The target was the bacterial Ala-tRNA(Pro) hydrolase.

Target sequence: MDKQQVVFDTLKQLNIPYEAVNHPAVYTIDEMDALHLPHGESVVKNLFLRDFKGRRHFLVVLRQDKTADLKALRDKLGCTPLSFASQERLMQYLGLTKGSVTPFGVLNDTGHTVEVVFDSDLEGSACIGVHPNENTATVFLSYDNLVRVITCCGNPVRTVEL

Starting minibinder sequence: SMTPEELVLFLQYVKDAAKEAKDGQDYQYMVEESMEAFGGNFSKEERKMLTKEFLKEYRAKKAAQ

Modelled complex:
């Protein structure tokens, strides 16, 4: 099954309006910026994290121009110290490879255990750019509709001020 | 500029990456993700230089094991 097609099929099934743009593979924010995509400023940063014991996994979504204070985030989440998850964990829990980290990875999370955490700055945004599970395209949709996809998958979702 | 507290936290993430990483490519990925979290504190040039130095040190330590 095509990982991108699963995303587009889901969006169509939920009757979610979106715009998609194909592009060469990108692995960094600088490479993404160099593409000069329409709505490129709306493309978000996605961090895949784990707790100290590696039992809980978090997908943190924030604006490209912000930094994530993982100590403060730990305190707000009420969890043990956070660390960046390995590529092996990224594949195991979200079915993704580096450069393709995206909230749409919840479609591949069979246990629906990955907790999605949005920066509160993103609430109400009309346009958020994320990969459709591969880094050769970018999908633009509203914050509310992106949350609908995650909620429909059954994954926990919350917002925090980052 | 990075506060002393931020530096300590960043270095903890780099140490965690060395423990968790499967190989040098995985380690490099995790270090780069850590720098992204502190994005405003590292210039593009600093990110490249630090990543190369951390990876060099990682590989030297693995070769000595």
């Amino acid at each position: 099954m095509d990982k991108q097609q699963v995303v587009f099929d889901t969006l169509k099934q939920l009757n979610i309006p979106y715009e998609a743009v194909n592009h060469p593979a990108v692995y960094t924010i600088d490479e993404m910026d160099a593409l000069h995509l329409p709505h490129g400023e709306s493309v978000v940063k996605n961090l895949f994290l784990r707790d100290f014991k590696g039992r809980r996994h978090f997908l943190v979504v924030l604006r490209q121009d912000k930094t994530a204070d993982l100590k403060a985030l730990r305190d707000k989440l009420g969890c043990t110290p956070l660390s960046f998850a390995s590529q092996e964990r990224l594949m195991q829990y979200l079915g993704l490879t580096k450069g393709s980290v995206t909230p749409f990875g919840v479609l591949n999370d069979t246990g629906h255990t990955v907790e999605v955490v949005f920066d509160s700055d993103l609430e109400g945004s009309a346009c958020i750019g994320v990969h459709p599970n591969e880094n050769t395209a970018t999908v633009f949709l509203s914050y509310d509709n992106l949350v609908r996809v995650i909620t429909c998958c059954g994954n926990p979702v919350r917002t925090v001020e980052l | 500029s990075m506060t002393p507290e931020e530096l300590v936290l960043f270095l903890q993430y780099v140490k965690d990456a060395a423990k968790e990483a499967k190989d040098g490519q995985d380690y490099q990925y995790m270090v780069e993700e850590s720098m992204e979290a502190f994005g405003g504190n590292f210039s593009k040039e600093e990110r490249k230089m630090l990543t190369k130095e951390f990876l060099k040190e990682y590989r030297a330590k693995k070769a000595a094991q």

Every structure and binding outcome described here was predicted by computation rather than measured.

## Variant 1: position 26

Aspartate 26, in the binder's second helix, was changed to glutamine. The aspartate had hydrogen-bonded to the backbone and side chain of target Gln87. The predicted effect on binding was unfavorable, and the starting design remained the parent. No reliable bound arrangement emerged, perhaps because those bonds needed a short, charged side chain.

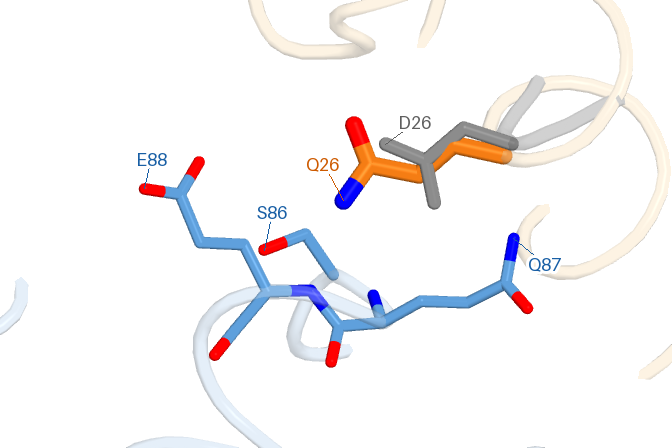
Aspartate 26 to glutamine, overlaid on the parent's pose near target Ser86, Gln87 and Glu88, with the old side chain gray, the new one orange and target residues blue. These views use one predicted model apiece and draw its polar contacts as dashes; some don't hold up in repeat predictions, and the text doesn't count them.

## Variant 2: position 41

Asparagine 41, a binder loop residue with no consistent target contact, was changed to lysine. This variant was expected to bind more avidly and became the parent. Lys41 only grazed target Thr67, but hydrogen bonds appeared from binder Glu6 to Thr67 and from binder Tyr13 to the target's Ala68 backbone. The benefit may therefore have been indirect.

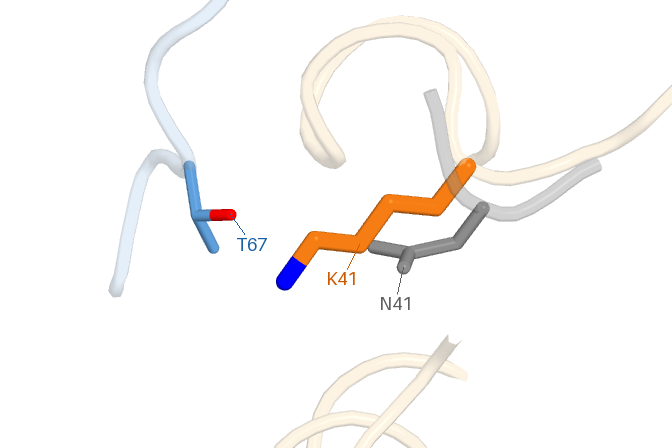
Asparagine 41 to lysine near target Thr67, with the old binder overlaid on the new pose.

## Variant 3: position 26

Binder aspartate 26, still bonded to the backbone of target Gln87, was changed to phenylalanine. Engagement was predicted to be severely impaired. The binder could not be placed with confidence. As with glutamine, a larger, neutral residue seemed a poor replacement, and this ring could not supply the hydrogen bond.

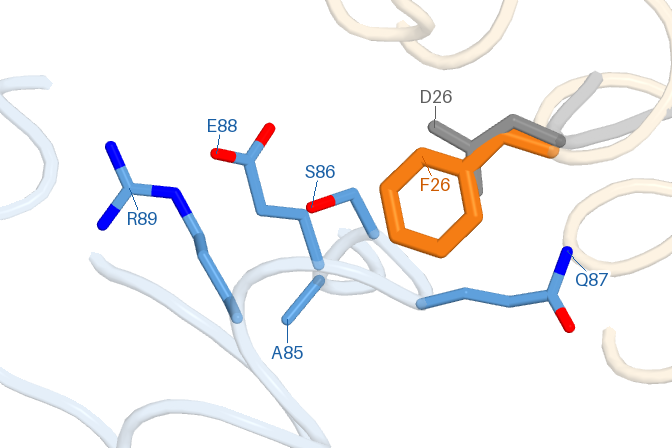
Aspartate 26 to phenylalanine, overlaid on the parent's pose beside target Ala85 through Arg89.

## Variant 4: positions 6 and 13

The binder's first helix took two substitutions, glutamate 6 to lysine and tyrosine 13 to histidine. Glu6 had hydrogen-bonded to target Thr67. Tyr13 had rested against target Leu70 and Phe84 while bonding to the Ala68 and Leu70 backbone. The pair was predicted to weaken binding greatly. No dependable complex emerged, and either the charge reversal or the smaller ring could have been responsible.

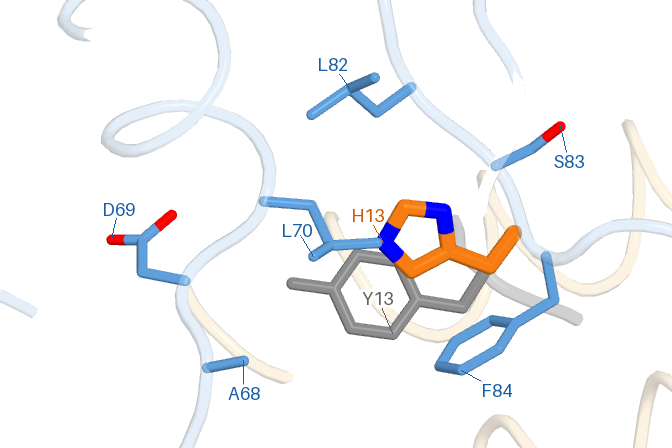
Tyrosine 13 to histidine near target Ala68, Leu70 and Phe84.

## Variant 5: position 30

Methionine 30, which lay in the second helix against target Ala85 and Ser86, was changed to leucine. The computed effect was favorable, and Leu30 joined Lys41 in the parent. The leucine contacted target Phe84 instead, suggesting that a compact, branched hydrocarbon suited this aromatic surface.

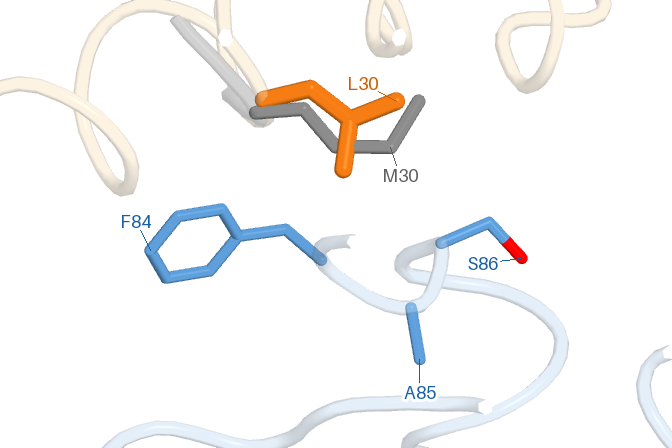
Methionine 30 to leucine beside target Phe84, Ala85 and Ser86.

## Variant 6: positions 29 and 37

In the second helix, tyrosine 29 was changed to isoleucine and alanine 37 to leucine. Tyr29 had touched target Ser86, Gln87 and Lys98, while Ala37 shared a backbone hydrogen bond with target Ala68. The variant was expected to bind far less avidly than the parent. Its placement was uncertain, and lost aromatic packing could not be separated from possible crowding at position 37.

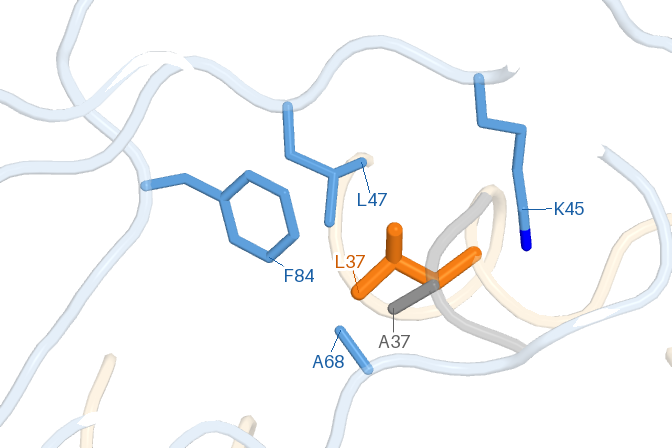
Alanine 37 to leucine among target Lys45, Leu47, Ala68 and Phe84.

## Variant 7: position 37

Binder alanine 37, the backbone partner of target Ala68, was changed to glutamate. Engagement was predicted to be greatly impaired. Glu37 nevertheless formed a salt bridge with target Lys45 and bonded to the Ala68 backbone, but the direct backbone-to-backbone link disappeared. The new polar contacts probably did not repay the cost of fitting a long, charged group here.

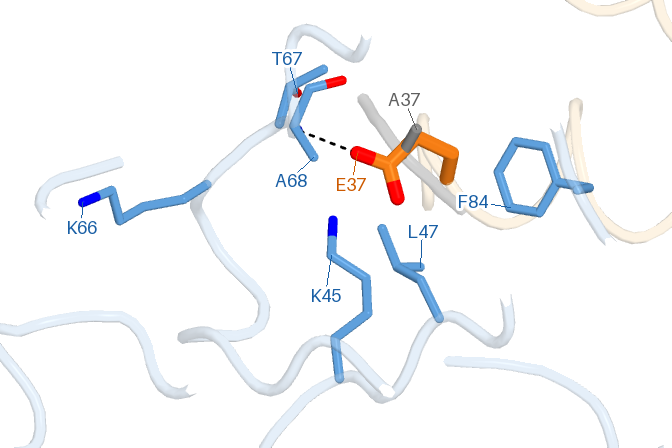
Alanine 37 to glutamate near target Lys45, Thr67 and Ala68.

## Variant 8: position 37

The same alanine 37, paired with target Ala68, was changed to threonine. This was predicted to weaken binding sharply. Thr37 touched target Phe84, but the backbone bond was again lost. Even a small branched residue apparently prevented the close approach that alanine allowed.

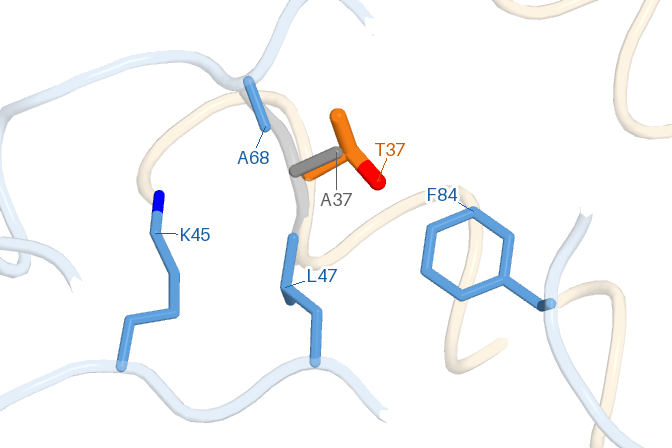
Alanine 37 to threonine near target Ala68 and Phe84.

## Variant 9: positions 36 and 39

Glutamate 36 in the second helix was changed to tryptophan, and glycine 39 in the following loop to serine. Glu36 had touched target Ile29 and bonded through its backbone to target Lys45. Gly39 had shared a backbone hydrogen bond with target Lys66. The modelled effect was unfavorable.

Trp36 lay against target Thr28, Ile29 and Lys45, and Ser39 bonded to target Lys45 and Gln64, but the Lys66 link vanished. That loss may have outweighed the additions, although neither substitution was tested alone.

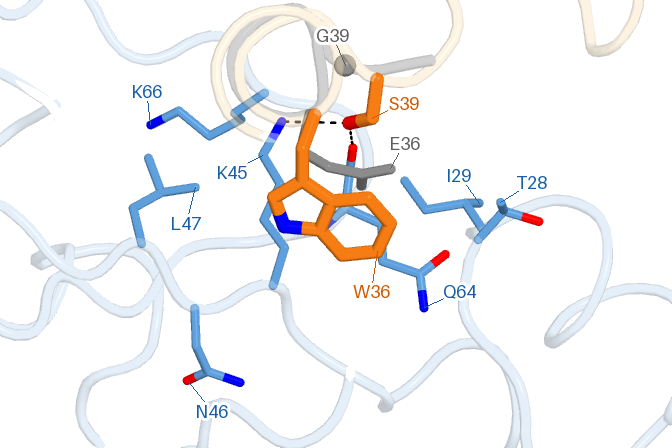
Glutamate 36 to tryptophan and glycine 39 to serine near target Ile29, Lys45, Gln64 and Lys66.

## Variant 10: position 13

Binder tyrosine 13, which combined packing against target Leu70 and Phe84 with bonds to the target backbone, was changed to isoleucine. Binding was expected to be far weaker than the parent's. Ile13 kept both hydrophobic partners but lost the hydrogen bonds, suggesting that tyrosine's reach and hydroxyl mattered beyond simple hydrophobicity.

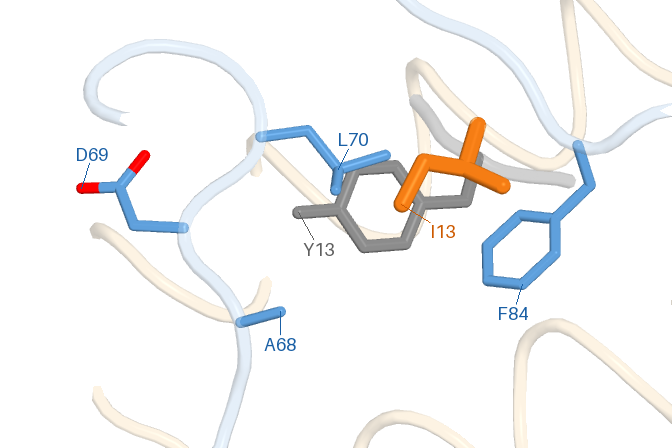
Tyrosine 13 to isoleucine beside target Ala68, Leu70 and Phe84.

## Variant 11: positions 9 and 16

In the first helix, leucine 9 and aspartate 16 were both changed to asparagine. They had contacted target Asp69 and Ser83, respectively. Predicted engagement was severely impaired. Asn9 hydrogen-bonded to target Lys71, while Asn16 scarcely reached Ser83. Poorer packing at either position could have been the cause.

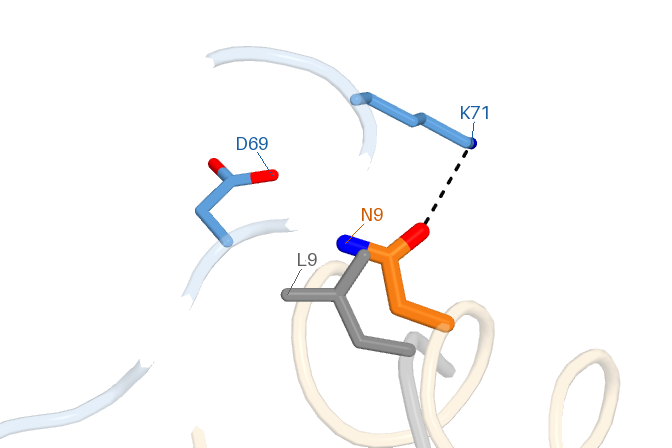
Leucine 9 to asparagine near target Asp69 and Lys71.

## Variant 12: position 38

Phenylalanine 38, which leaned on target Thr67 from the end of the second helix, was changed to aspartate. The substitution was predicted to weaken binding greatly. Asp38 only brushed target Lys45 and Thr67. A small carboxylate probably could not replace the ring's broad packing surface.

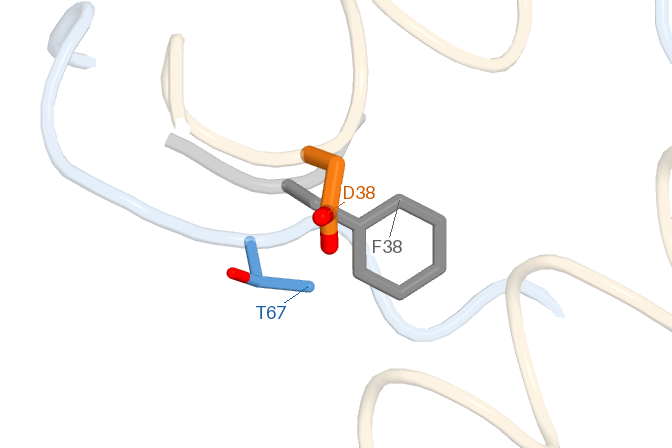
Phenylalanine 38 to aspartate beside target Thr67.

## Variant 13: position 26

Binder aspartate 26, only lightly touching target Ser86 and Gln87 in this parent, was changed to histidine. The computed effect was strongly unfavorable. As with glutamine and phenylalanine, no trustworthy pose resulted. The parent's faint contacts did not explain this, although a short, negative side chain may have suited the start of the target helix at Gln87, where backbone amides typically seek acceptors.

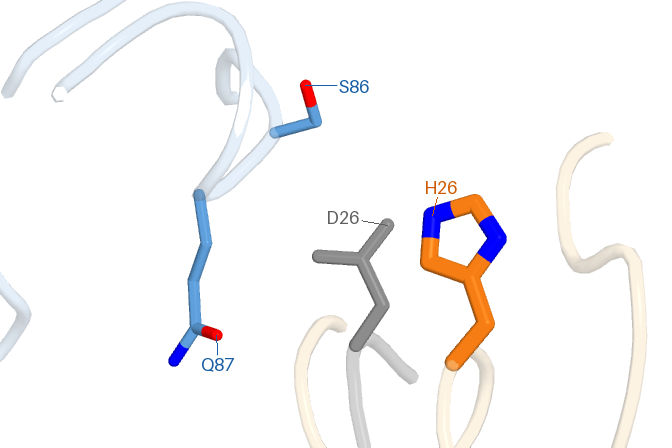
Aspartate 26 to histidine near target Ser86 and Gln87.

## Variant 14: positions 13 and 32

Binder tyrosine 13 was changed to aspartate, and glutamate 32 in the second helix to valine. Tyr13 had engaged target Ala68, Leu70 and Phe84, and Glu32 had formed a salt bridge with target Lys98. The variant was expected to bind much less avidly than the parent. Asp13 made only marginal contact and Val32 had no lasting partner. Losing tyrosine could have sufficed, as the isoleucine variant suggested, but the salt bridge may also have mattered.

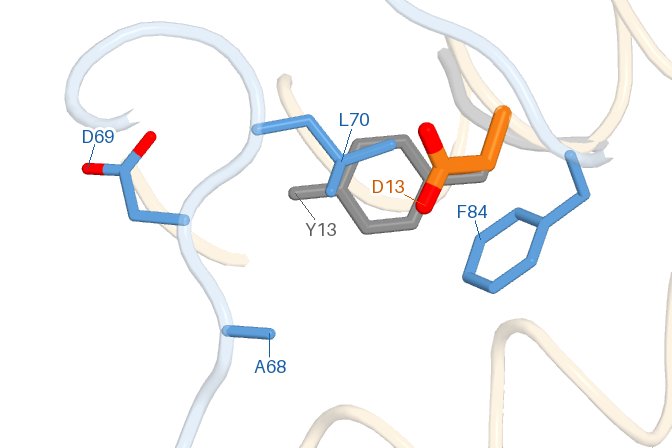
Tyrosine 13 to aspartate near target Ala68, Leu70 and Phe84.

## Variant 15: position 9

Binder leucine 9, resting against target Asp69, was changed to valine. Modelled engagement was greatly impaired. Val9 made no persistent target contact, so leucine's length seemed to matter as well as its nonpolar character.

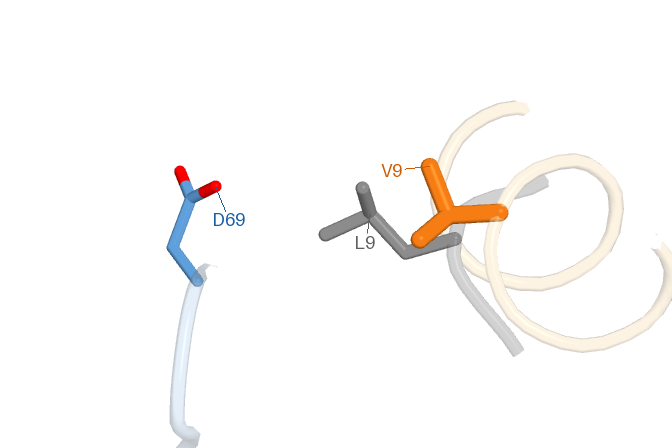
Leucine 9 to valine beside target Asp69.

## Variant 16: positions 38 and 39

Binder phenylalanine 38 was changed to arginine and glycine 39 to glutamate. They had supplied packing against target Thr67 and the backbone bond to target Lys66, respectively. The pair was predicted to weaken binding sharply. No convincing complex was obtained. Long, charged side chains may have disrupted this closely fitted turn, though their separate effects were unknown.

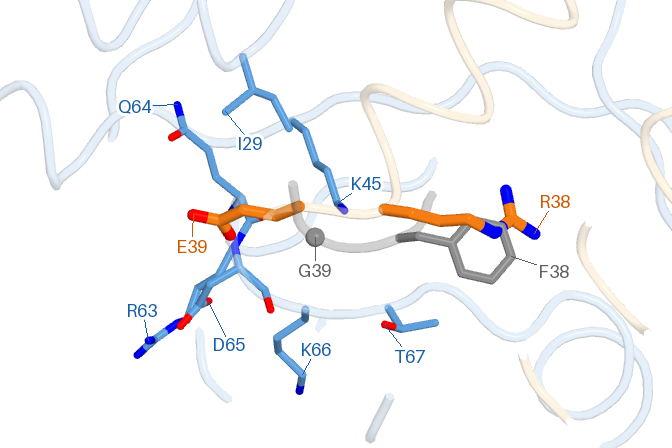
Phenylalanine 38 to arginine and glycine 39 to glutamate, overlaid on the parent's pose near target Lys45, Lys66 and Thr67.

## Variant 17: positions 20 and 33

Glutamate 20 in the first helix was changed to aspartate, and glutamate 33 in the second to glycine. Glu20 had formed salt bridges with target Arg50 and Arg89 and hydrogen bonds with target Ser86. Glu33 had lain against target Phe84. The predicted effect was strongly unfavorable. The binding geometry was left unresolved. The shorter acid may have fallen short of its partners, or glycine may have removed packing and loosened the helix.

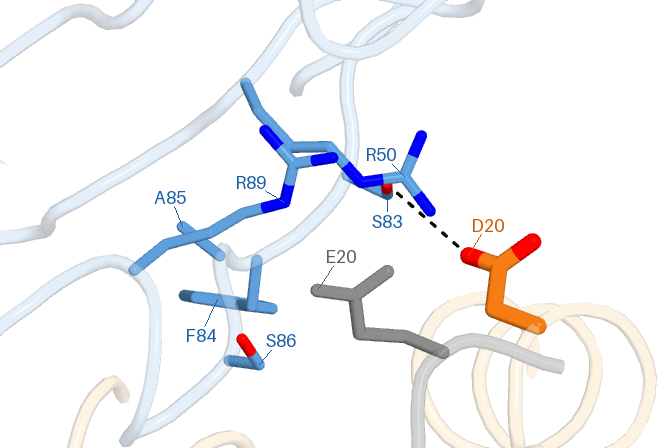
Glutamate 20 to aspartate near target Arg50, Ser86 and Arg89.

## Variant 18: position 40

Glycine 40, a binder loop residue that just reached target Gln64, was changed to alanine. The variant was expected to bind less avidly than the parent. Ala40 had no regular partner, and binder Glu20 lost its salt bridge to target Arg89. Local contacts explained little, but the loop may have needed glycine's conformational freedom.

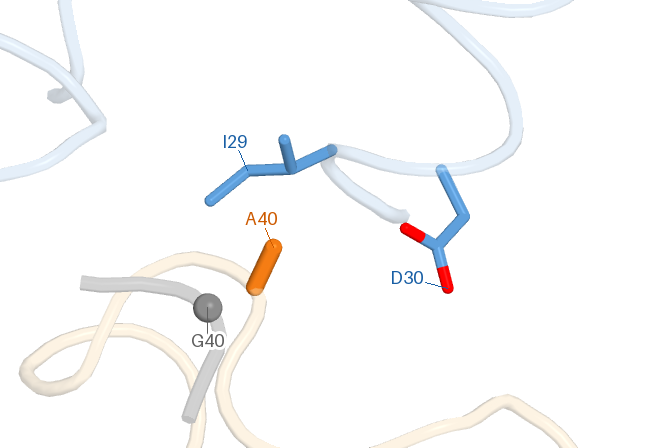
Glycine 40 to alanine with target Ile29 and Asp30.

## Variant 19: positions 25 and 33

In the second helix, glutamine 25 was changed to aspartate and glutamate 33 to glutamine. Gln25 had skimmed target Gln87, and Glu33 had contacted target Phe84. Engagement was predicted to be enhanced, and both substitutions were kept.

Asp25 hydrogen-bonded to Gln87 and formed a salt bridge with target Lys98, while neighboring binder Asp26 regained a bond to Gln87. Gln33 stayed against Phe84. The added polar contacts, the removal of charge beside the ring, or both may have helped.

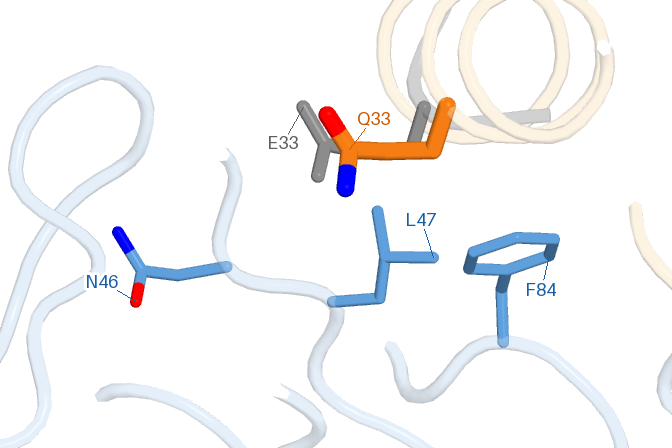
Glutamate 33 to glutamine near target Asn46, Leu47 and Phe84.

## The final design and the target's preferences

The best design carried glutamine 25 to aspartate, methionine 30 to leucine, glutamate 33 to glutamine and asparagine 41 to lysine. Its predicted binding ranked far above that of the start, and its interface was modelled with confidence.

Final sequence: SMTPEELVLFLQYVKDAAKEAKDGDDYQYLVEQSMEAFGGKFSKEERKMLTKEFLKEYRAKKAAQ

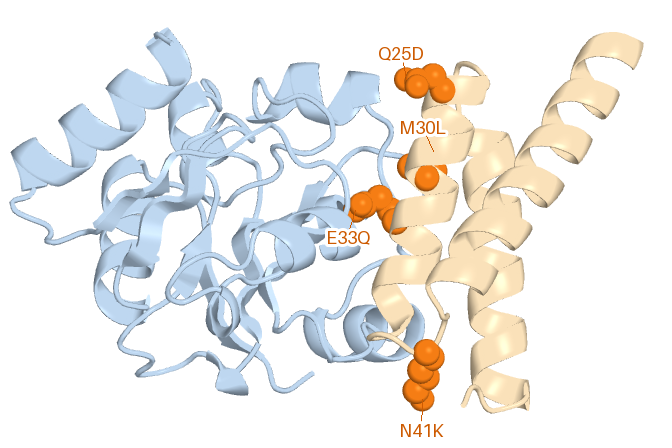
The final complex, with the target pale blue, the binder pale orange and side chains that differ from the start as orange spheres.

The predictions favored a binder that covered target Phe84 with Tyr13, Leu30, Gln33 and Ala37. Position 13 did best as tyrosine, which both packed and reached the target backbone. Position 37 did best as alanine, apparently small enough to let the backbones pair. Nearby, the models preferred the full-sized hydrophobic residues Leu9 and Phe38, followed by glycine at position 40 and lysine at 41. Gly39 supplied another backbone link, though it was only changed in pairs.

Around target Arg50, Ser86, Gln87, Arg89 and Lys98, the predictions favored acidic binder residues: Glu20, Asp25 and Asp26, with Tyr29 packed alongside. Among these, only Asp26 was supported by single substitutions.

The predictions argued against enlarging positions 26 or 37, shrinking positions 9, 13 or 38, and replacing the loop glycines. Extra side-chain contacts did not improve predicted binding when they came at the cost of a hydrogen bond between the two backbones.